Designing a Minibinder Against Phosphoribosyl-AMP Cyclohydrolase

The target is phosphoribosyl-AMP cyclohydrolase, or possibly one domain of it.

Target sequence: MITVEEVNKAQESWGYGIVKIGELKSSLKECRMYALNFIKKMYNFDNGSVQFKPTKAADSQFRNDLKGALSYFIADDSDYNEDGGFAINPWTKVEFQNNSINIYDDIAIAMGNYFFTDLNGGKTKVEYSFVYKKNDLGKLKIILHHSSLPYSK

The binder is a helical miniprotein of 89 residues.

Starting sequence: SILEFIVKQFLNILDERQKQSSGRTEEEIDEEDEEEAQAVLNAVAAAGFSFDEIIELSELMSRALRPYRARRAGGGGSSRRRRRRRRRQ

The site on the target is largely helical. It offers the hydrophobic side chains of Met33, Leu36, Leu66, Leu70 and Ile74, alongside polar Asn37 and basic Lys29, Arg32, Lys40 and Lys67. Loops contribute Asp46, Asn47, Asp65, Asp77, Asp136 and Leu137, and a strand adds Lys139. The binder faces this surface mainly with its second and third helices.

All structures and binding outcomes here come from computation, and none from measurement. In each round a script mutates the parent sequence, meaning the best design so far, and the variant is compared with that parent. Mutations always refer to the binder.

Problem. What does A45F/R81F do to the starting design?

Solution. The variant ranks better and becomes the parent sequence. Binder Ala45, in helix 2, touches target Met33, while the larger Phe45 reaches Lys29 as well. An aromatic ring can cover both methionine and the hydrocarbon stem of lysine. Position 81, in helix 4, has no lasting contact with either side chain, so Phe45 is the likelier contributor, though it is not tested alone.

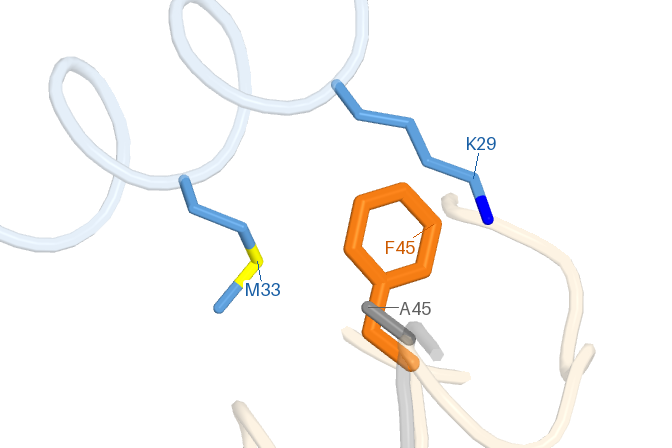
A45F beside target Lys29 and Met33, with the old side chain gray, the new one orange and target residues blue. Only one of the repeated predictions is pictured each time, with dashes for its possible hydrogen bonds; the text goes by what most predictions agree on, which may be fewer bonds.

Problem. How does D30P/Q38I, both in helix 2, compare with this parent?

Solution. It ranks worse. Binder position 30 still meets target Leu137, and position 38 still meets Asn37. Elsewhere, binder Glu59 loses target Leu66, and binder Arg66 loses Asn47. Proline and β-branched isoleucine may disturb the helix enough to shift these distant contacts.

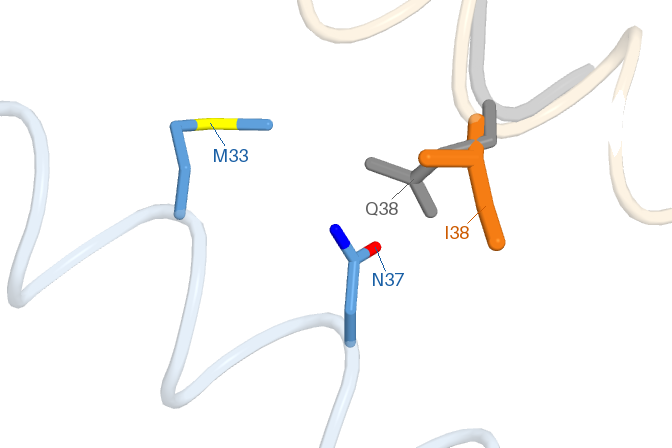
Q38I with target Met33 and Asn37.

Problem. What follows from adding two acidic residues with Q38E/A39E?

Solution. The ranking is essentially unchanged, so the parent stays. Binder Glu38 rests against target Asn37 as glutamine does and adds a hydrogen bond, while position 39 remains out of regular contact. A new hydrogen bond need not pay, perhaps because exposed polar groups already have water as a partner.

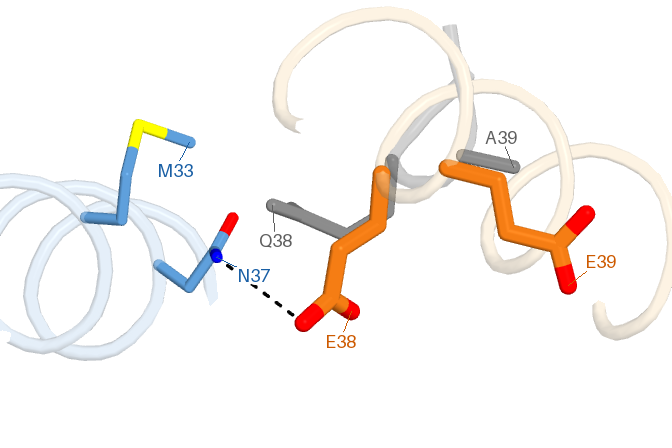
Q38E/A39E with target Met33 and Asn37.

Problem. What happens when I54V/S62G shortens two side chains in helix 3?

Solution. The variant ranks level with the parent and is not kept. Binder Val54 preserves isoleucine's contact with target Met33. Gly62 gives up serine's hydrogen bond to target Asp46 and only grazes that residue, so the bond appears dispensable here.

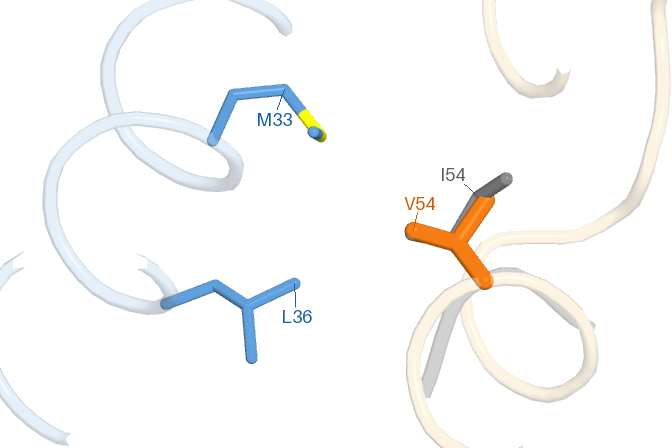
I54V with target Met33 and Leu36.

Problem. How does the design respond to E31Q/E59K?

Solution. It ranks far lower, and the model cannot place the binder reliably. In the parent, binder Glu31 forms a salt bridge with target Lys139, and Glu59 lies against Leu66. The mutations remove two negative charges and add a positive one, which may sit poorly against a lysine-rich site. Their separate effects are unknown.

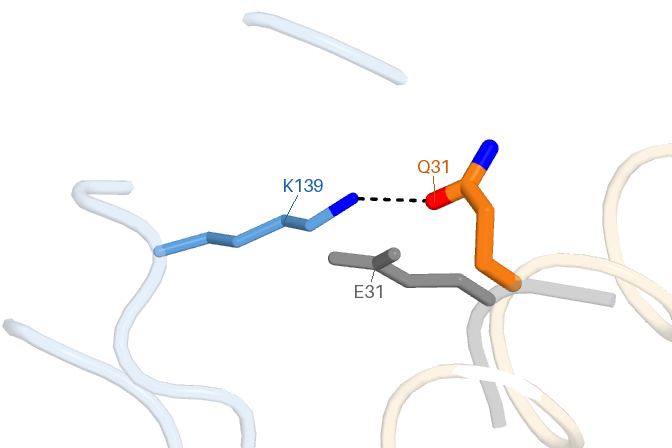
E31Q with target Lys139.

Problem. What is the effect of D30A/F51E?

Solution. The ranking falls steeply, with no dependable binding mode. The parent's Asp30 touches target Leu137, and its Phe51, in helix 3, nestles against target Arg32, Leu36 and Leu70. Putting a carboxylate beside those leucines probably costs both hydrophobic contact and hydration, although Ala30 may contribute too.

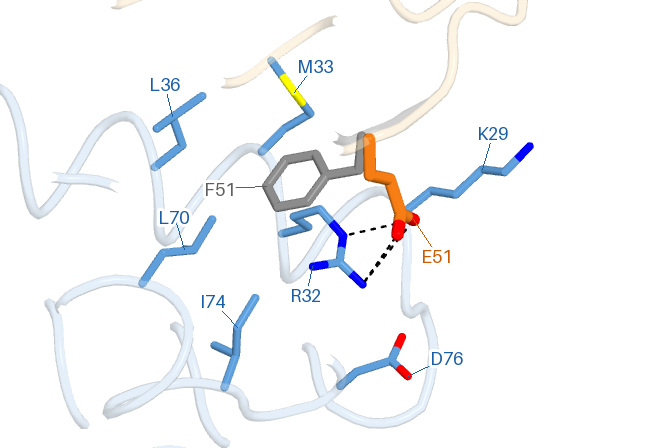
F51E among target Arg32, Leu36, Leu70 and their neighbors.

Problem. And what of D30S/F51P at the same positions?

Solution. This variant also ranks far worse, and its placement is uncertain. Serine shortens the binder side chain facing target Leu137. Proline is uncharged, but it cannot span target Arg32, Leu36 and Leu70 as phenylalanine does, and it constrains the backbone. Avoiding charge at position 51 is probably not enough.

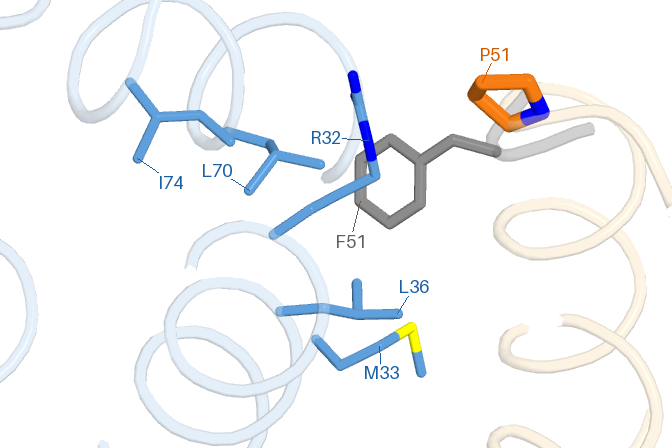
F51P with target Arg32, Leu36 and Leu70.

Problem. How do two basic residues fare in N42R/F51K?

Solution. The modelled interface deteriorates sharply, leaving no trustworthy arrangement to inspect. In the parent, binder Asn42 only brushes target Met33. Lys51 would replace the ring with a positive charge near target Arg32 and the leucines. Position 51 is the common thread in these recent losses, though it never changes alone.

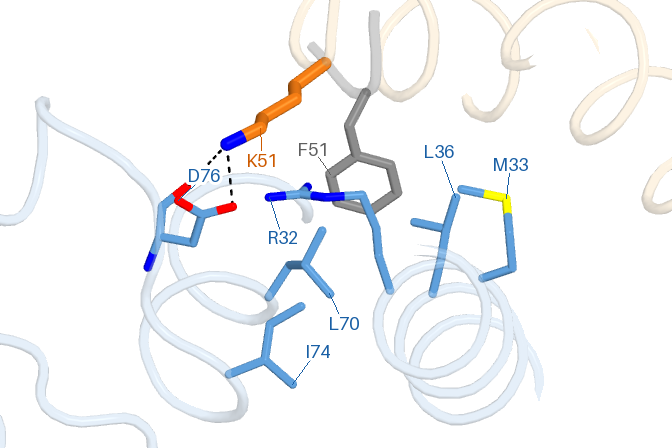
F51K with target Arg32, Leu36 and Leu70.

Problem. Where does D30M/N42Q, in helix 2, land?

Solution. It ranks higher, and both mutations enter the parent sequence. Binder Met30 replaces aspartate against target Leu137, a natural hydrophobic pairing, and neighboring Glu31 now touches that leucine too. Gln42, one methylene longer than asparagine, turns a glancing contact with target Met33 into a fuller one. These gains seem to outweigh the loss of binder Ile54's packing with Met33 and binder Arg66's with Asn47. Either mutation could be responsible.

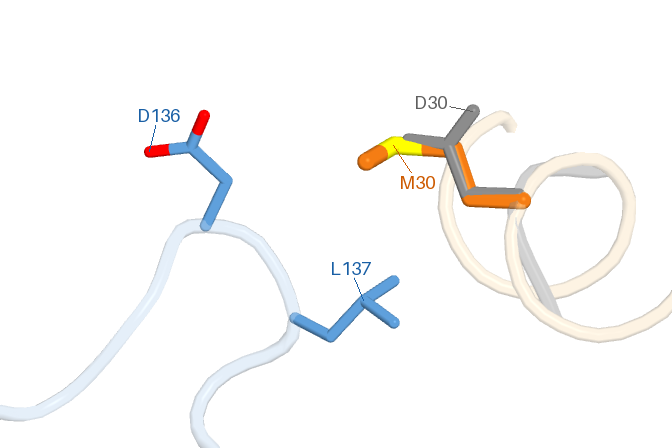
D30M with target Asp136 and Leu137.

Problem. What does F51N/S62D do in helix 3?

Solution. The variant ranks much lower. Binder Asn51 hydrogen-bonds to target Arg32 but abandons Leu36 and Leu70. Asp62 forms a salt bridge with target Lys40, yet sits close to the like-charged Asp46 where serine had a hydrogen bond.

Other contacts shift as well. Binder Arg69 pairs with target Asp46 and Ala73 reaches Asp136, while binder Glu31 loses Leu137 and Lys139, and Ile55 loses Leu66. The new polar links apparently cannot make up for the lost hydrophobic packing.

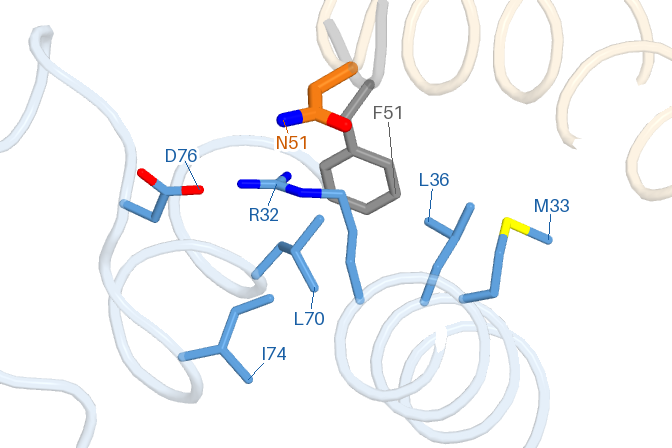
F51N with target Arg32, Leu36 and Leu70.

Problem. What comes of E31R/E34Y?

Solution. It ranks worse than the parent. Binder Glu31 touches target Leu137 and pairs with Lys139, whereas Arg31 holds neither, plausibly because lysine repels it. Tyr34 only skims target Asn37 and Asp46 from a position previously out of contact, which seems little compensation.

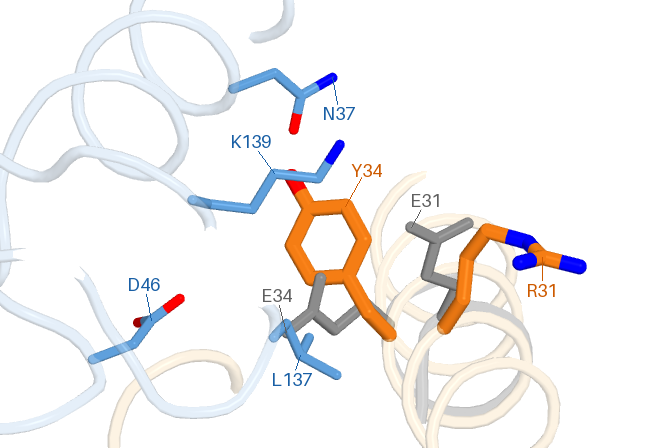
E31R/E34Y with target Asn37, Asp46, Leu137 and Lys139.

Problem. How does E31L/F81R, which restores the original residue at 81, compare?

Solution. The ranking holds about steady, and the parent is retained. Binder Leu31 cannot form the salt bridge to target Lys139 and only grazes Leu137, so that bridge looks optional. Position 81 again has no consistent partner, which fits the idea that Phe45 drives the first round's gain.

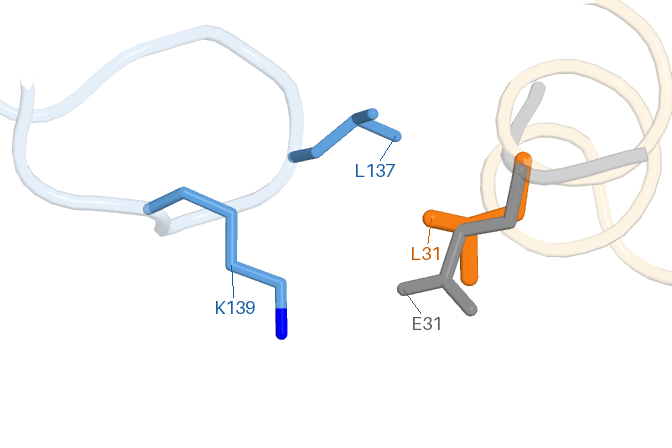
E31L with target Leu137 and Lys139.

Problem. What is the result of E27K/F51W?

Solution. The variant ranks about the same and is set aside. Binder Trp51 keeps phenylalanine's contacts with target Arg32, Leu36 and Leu70, suggesting that this patch accepts a large aromatic ring of either kind. Lys27, in helix 2, lies against target Leu137 as glutamate does. Binder Glu31 loses its bridge to Lys139 with no evident net cost.

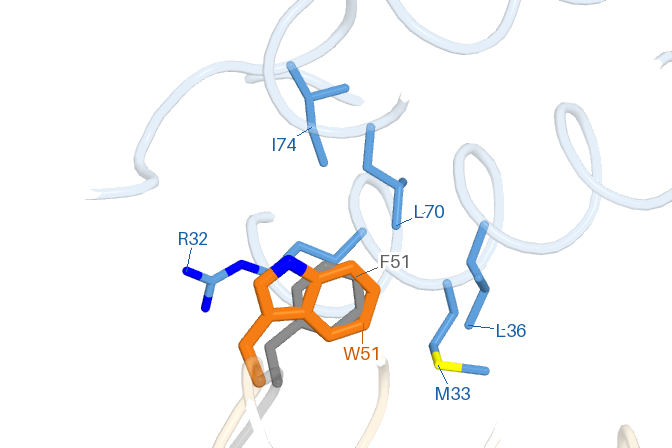
F51W with target Arg32, Leu36 and Leu70.

Problem. What does A37M/Q38K change in helix 2?

Solution. The modelled interface improves, and this variant becomes the parent sequence. Binder Met37 lightly touches target Lys40, which alanine does not reach, and Lys38 takes over glutamine's contact with target Asn37. Both are long, flexible side chains well suited to helices, but such small contact changes do not clearly explain the gain or assign it to either mutation.

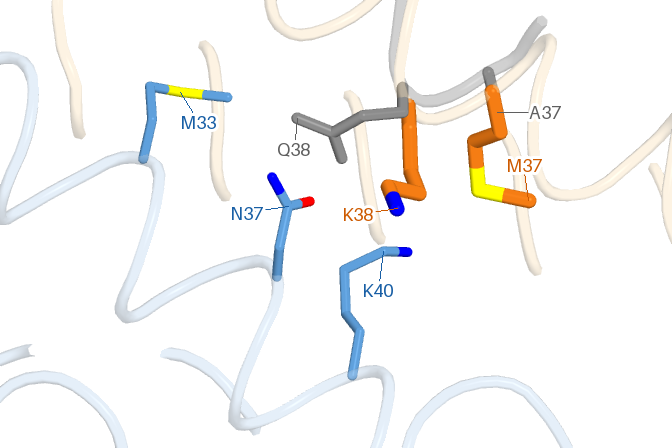
A37M/Q38K with target Met33, Asn37 and Lys40.

Problem. How does M30K/Q42Y perform on this parent?

Solution. It ranks far lower, with no reliably predicted docking. The mutations replace binder Met30 against target Leu137 and Gln42 against Met33. Lysine brings charge to a hydrophobic contact, and tyrosine may be too bulky for its place. Either could account for the decline.

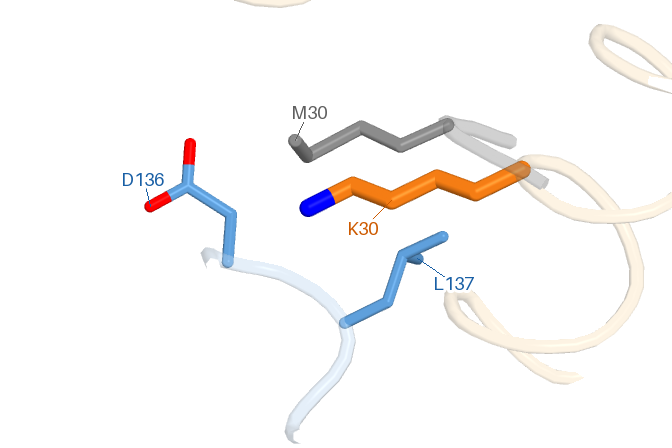
M30K with target Asp136 and Leu137.

Problem. What happens when E27K/F81R combines two mutations seen earlier?

Solution. The ranking drops severely, and the binder's position becomes uncertain. The parent's Glu27 only brushes target Leu137, and Phe81 has no stable partner, so contacts do not explain this. Each mutation was tolerated in another pairing on an earlier parent. Together they add considerable positive charge, which is one possible cause.

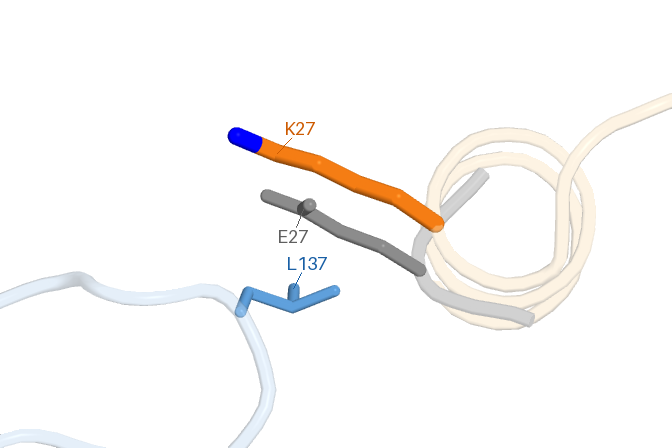
E27K with target Leu137.

Problem. What does I54V/S62N do in helix 3?

Solution. The result ranks far worse. Binder Val54 skims target Met33 and Leu36 as isoleucine does, and Asn62 keeps serine's hydrogen bond to Asp46. The visible loss is binder Glu59's contact with target Leu66, which hardly explains so large a fall. Val54 was tolerated earlier alongside Gly62, so suspicion falls on the larger residue at 62, although the parent has since changed.

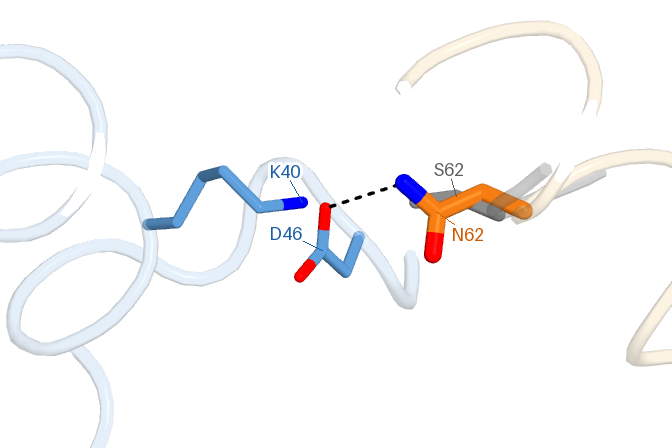
S62N with target Lys40 and Asp46.

Problem. How does E27K/E31L compare with the parent?

Solution. There is no appreciable change in rank, so the parent stands. Binder Lys27 settles more fully against target Leu137 than glutamate does, and Leu31 maintains Glu31's contact with the same residue. This variant also removes two acids, so added positive charge alone is a doubtful explanation for the fall with E27K/F81R.

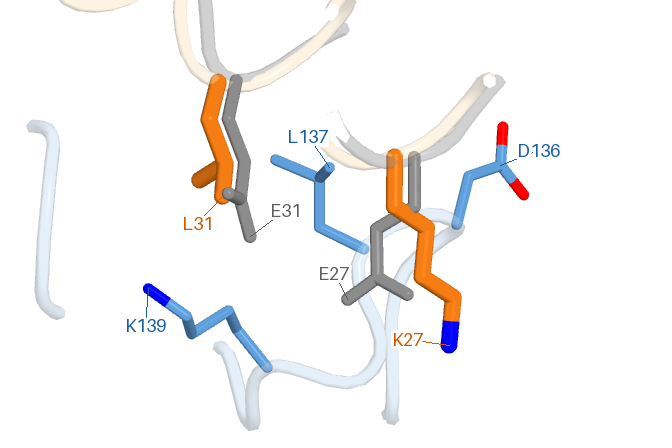
E27K/E31L with target Asp136, Leu137 and Lys139.

The best design overall comes from round 14 and carries D30M/A37M/Q38K/N42Q/A45F/R81F. It ranks far better than the start, and its interface is predicted with confidence.

Final sequence: SILEFIVKQFLNILDERQKQSSGRTEEEIMEEDEEEMKAVLQAVFAAGFSFDEIIELSELMSRALRPYRARRAGGGGSSRFRRRRRRRQ

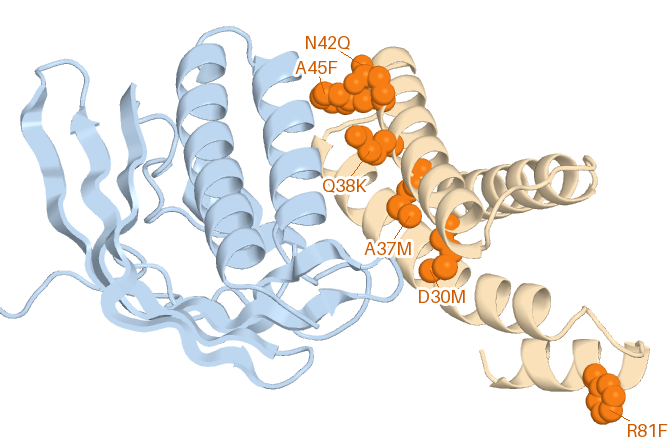
The final complex, with the target pale blue, the binder pale orange and side chains that differ from the start as orange spheres.

What does this target want from a binder? The predictions favor, above all, a large aromatic at binder position 51, phenylalanine or tryptophan, against target Arg32, Leu36 and Leu70. Binder Ile55 extends that hydrophobic surface over target Leu66, Lys67 and Leu70. Along helix 2, the favored combination has Phe45 over target Lys29, Arg32 and Met33, Gln42 against Met33, Met30 against Leu137, and Met37 with Lys38 near Lys40 and Asn37. Because these arrive in pairs, their individual shares remain uncertain.

The best model also keeps several polar residues: binder Asp52 pairs with target Lys67, Ser58 hydrogen-bonds to Lys40, Ser62 hydrogen-bonds to Asp46, and Glu59 rests on Leu66. Position 62 seems to prefer a small residue. Position 31 accepts glutamate or leucine beside target Leu137, and its salt bridge to Lys139 is absent from the final model.

The predictions most consistently disfavor variants with a charged residue, a small polar residue or proline at 51. On thinner evidence, they also disfavor proline or lysine at 30, arginine at 31, tyrosine at 42, lysine at 59, and asparagine or aspartate at 62. Overall, they favor covering the target's hydrophobic side chains over adding hydrogen bonds or salt bridges.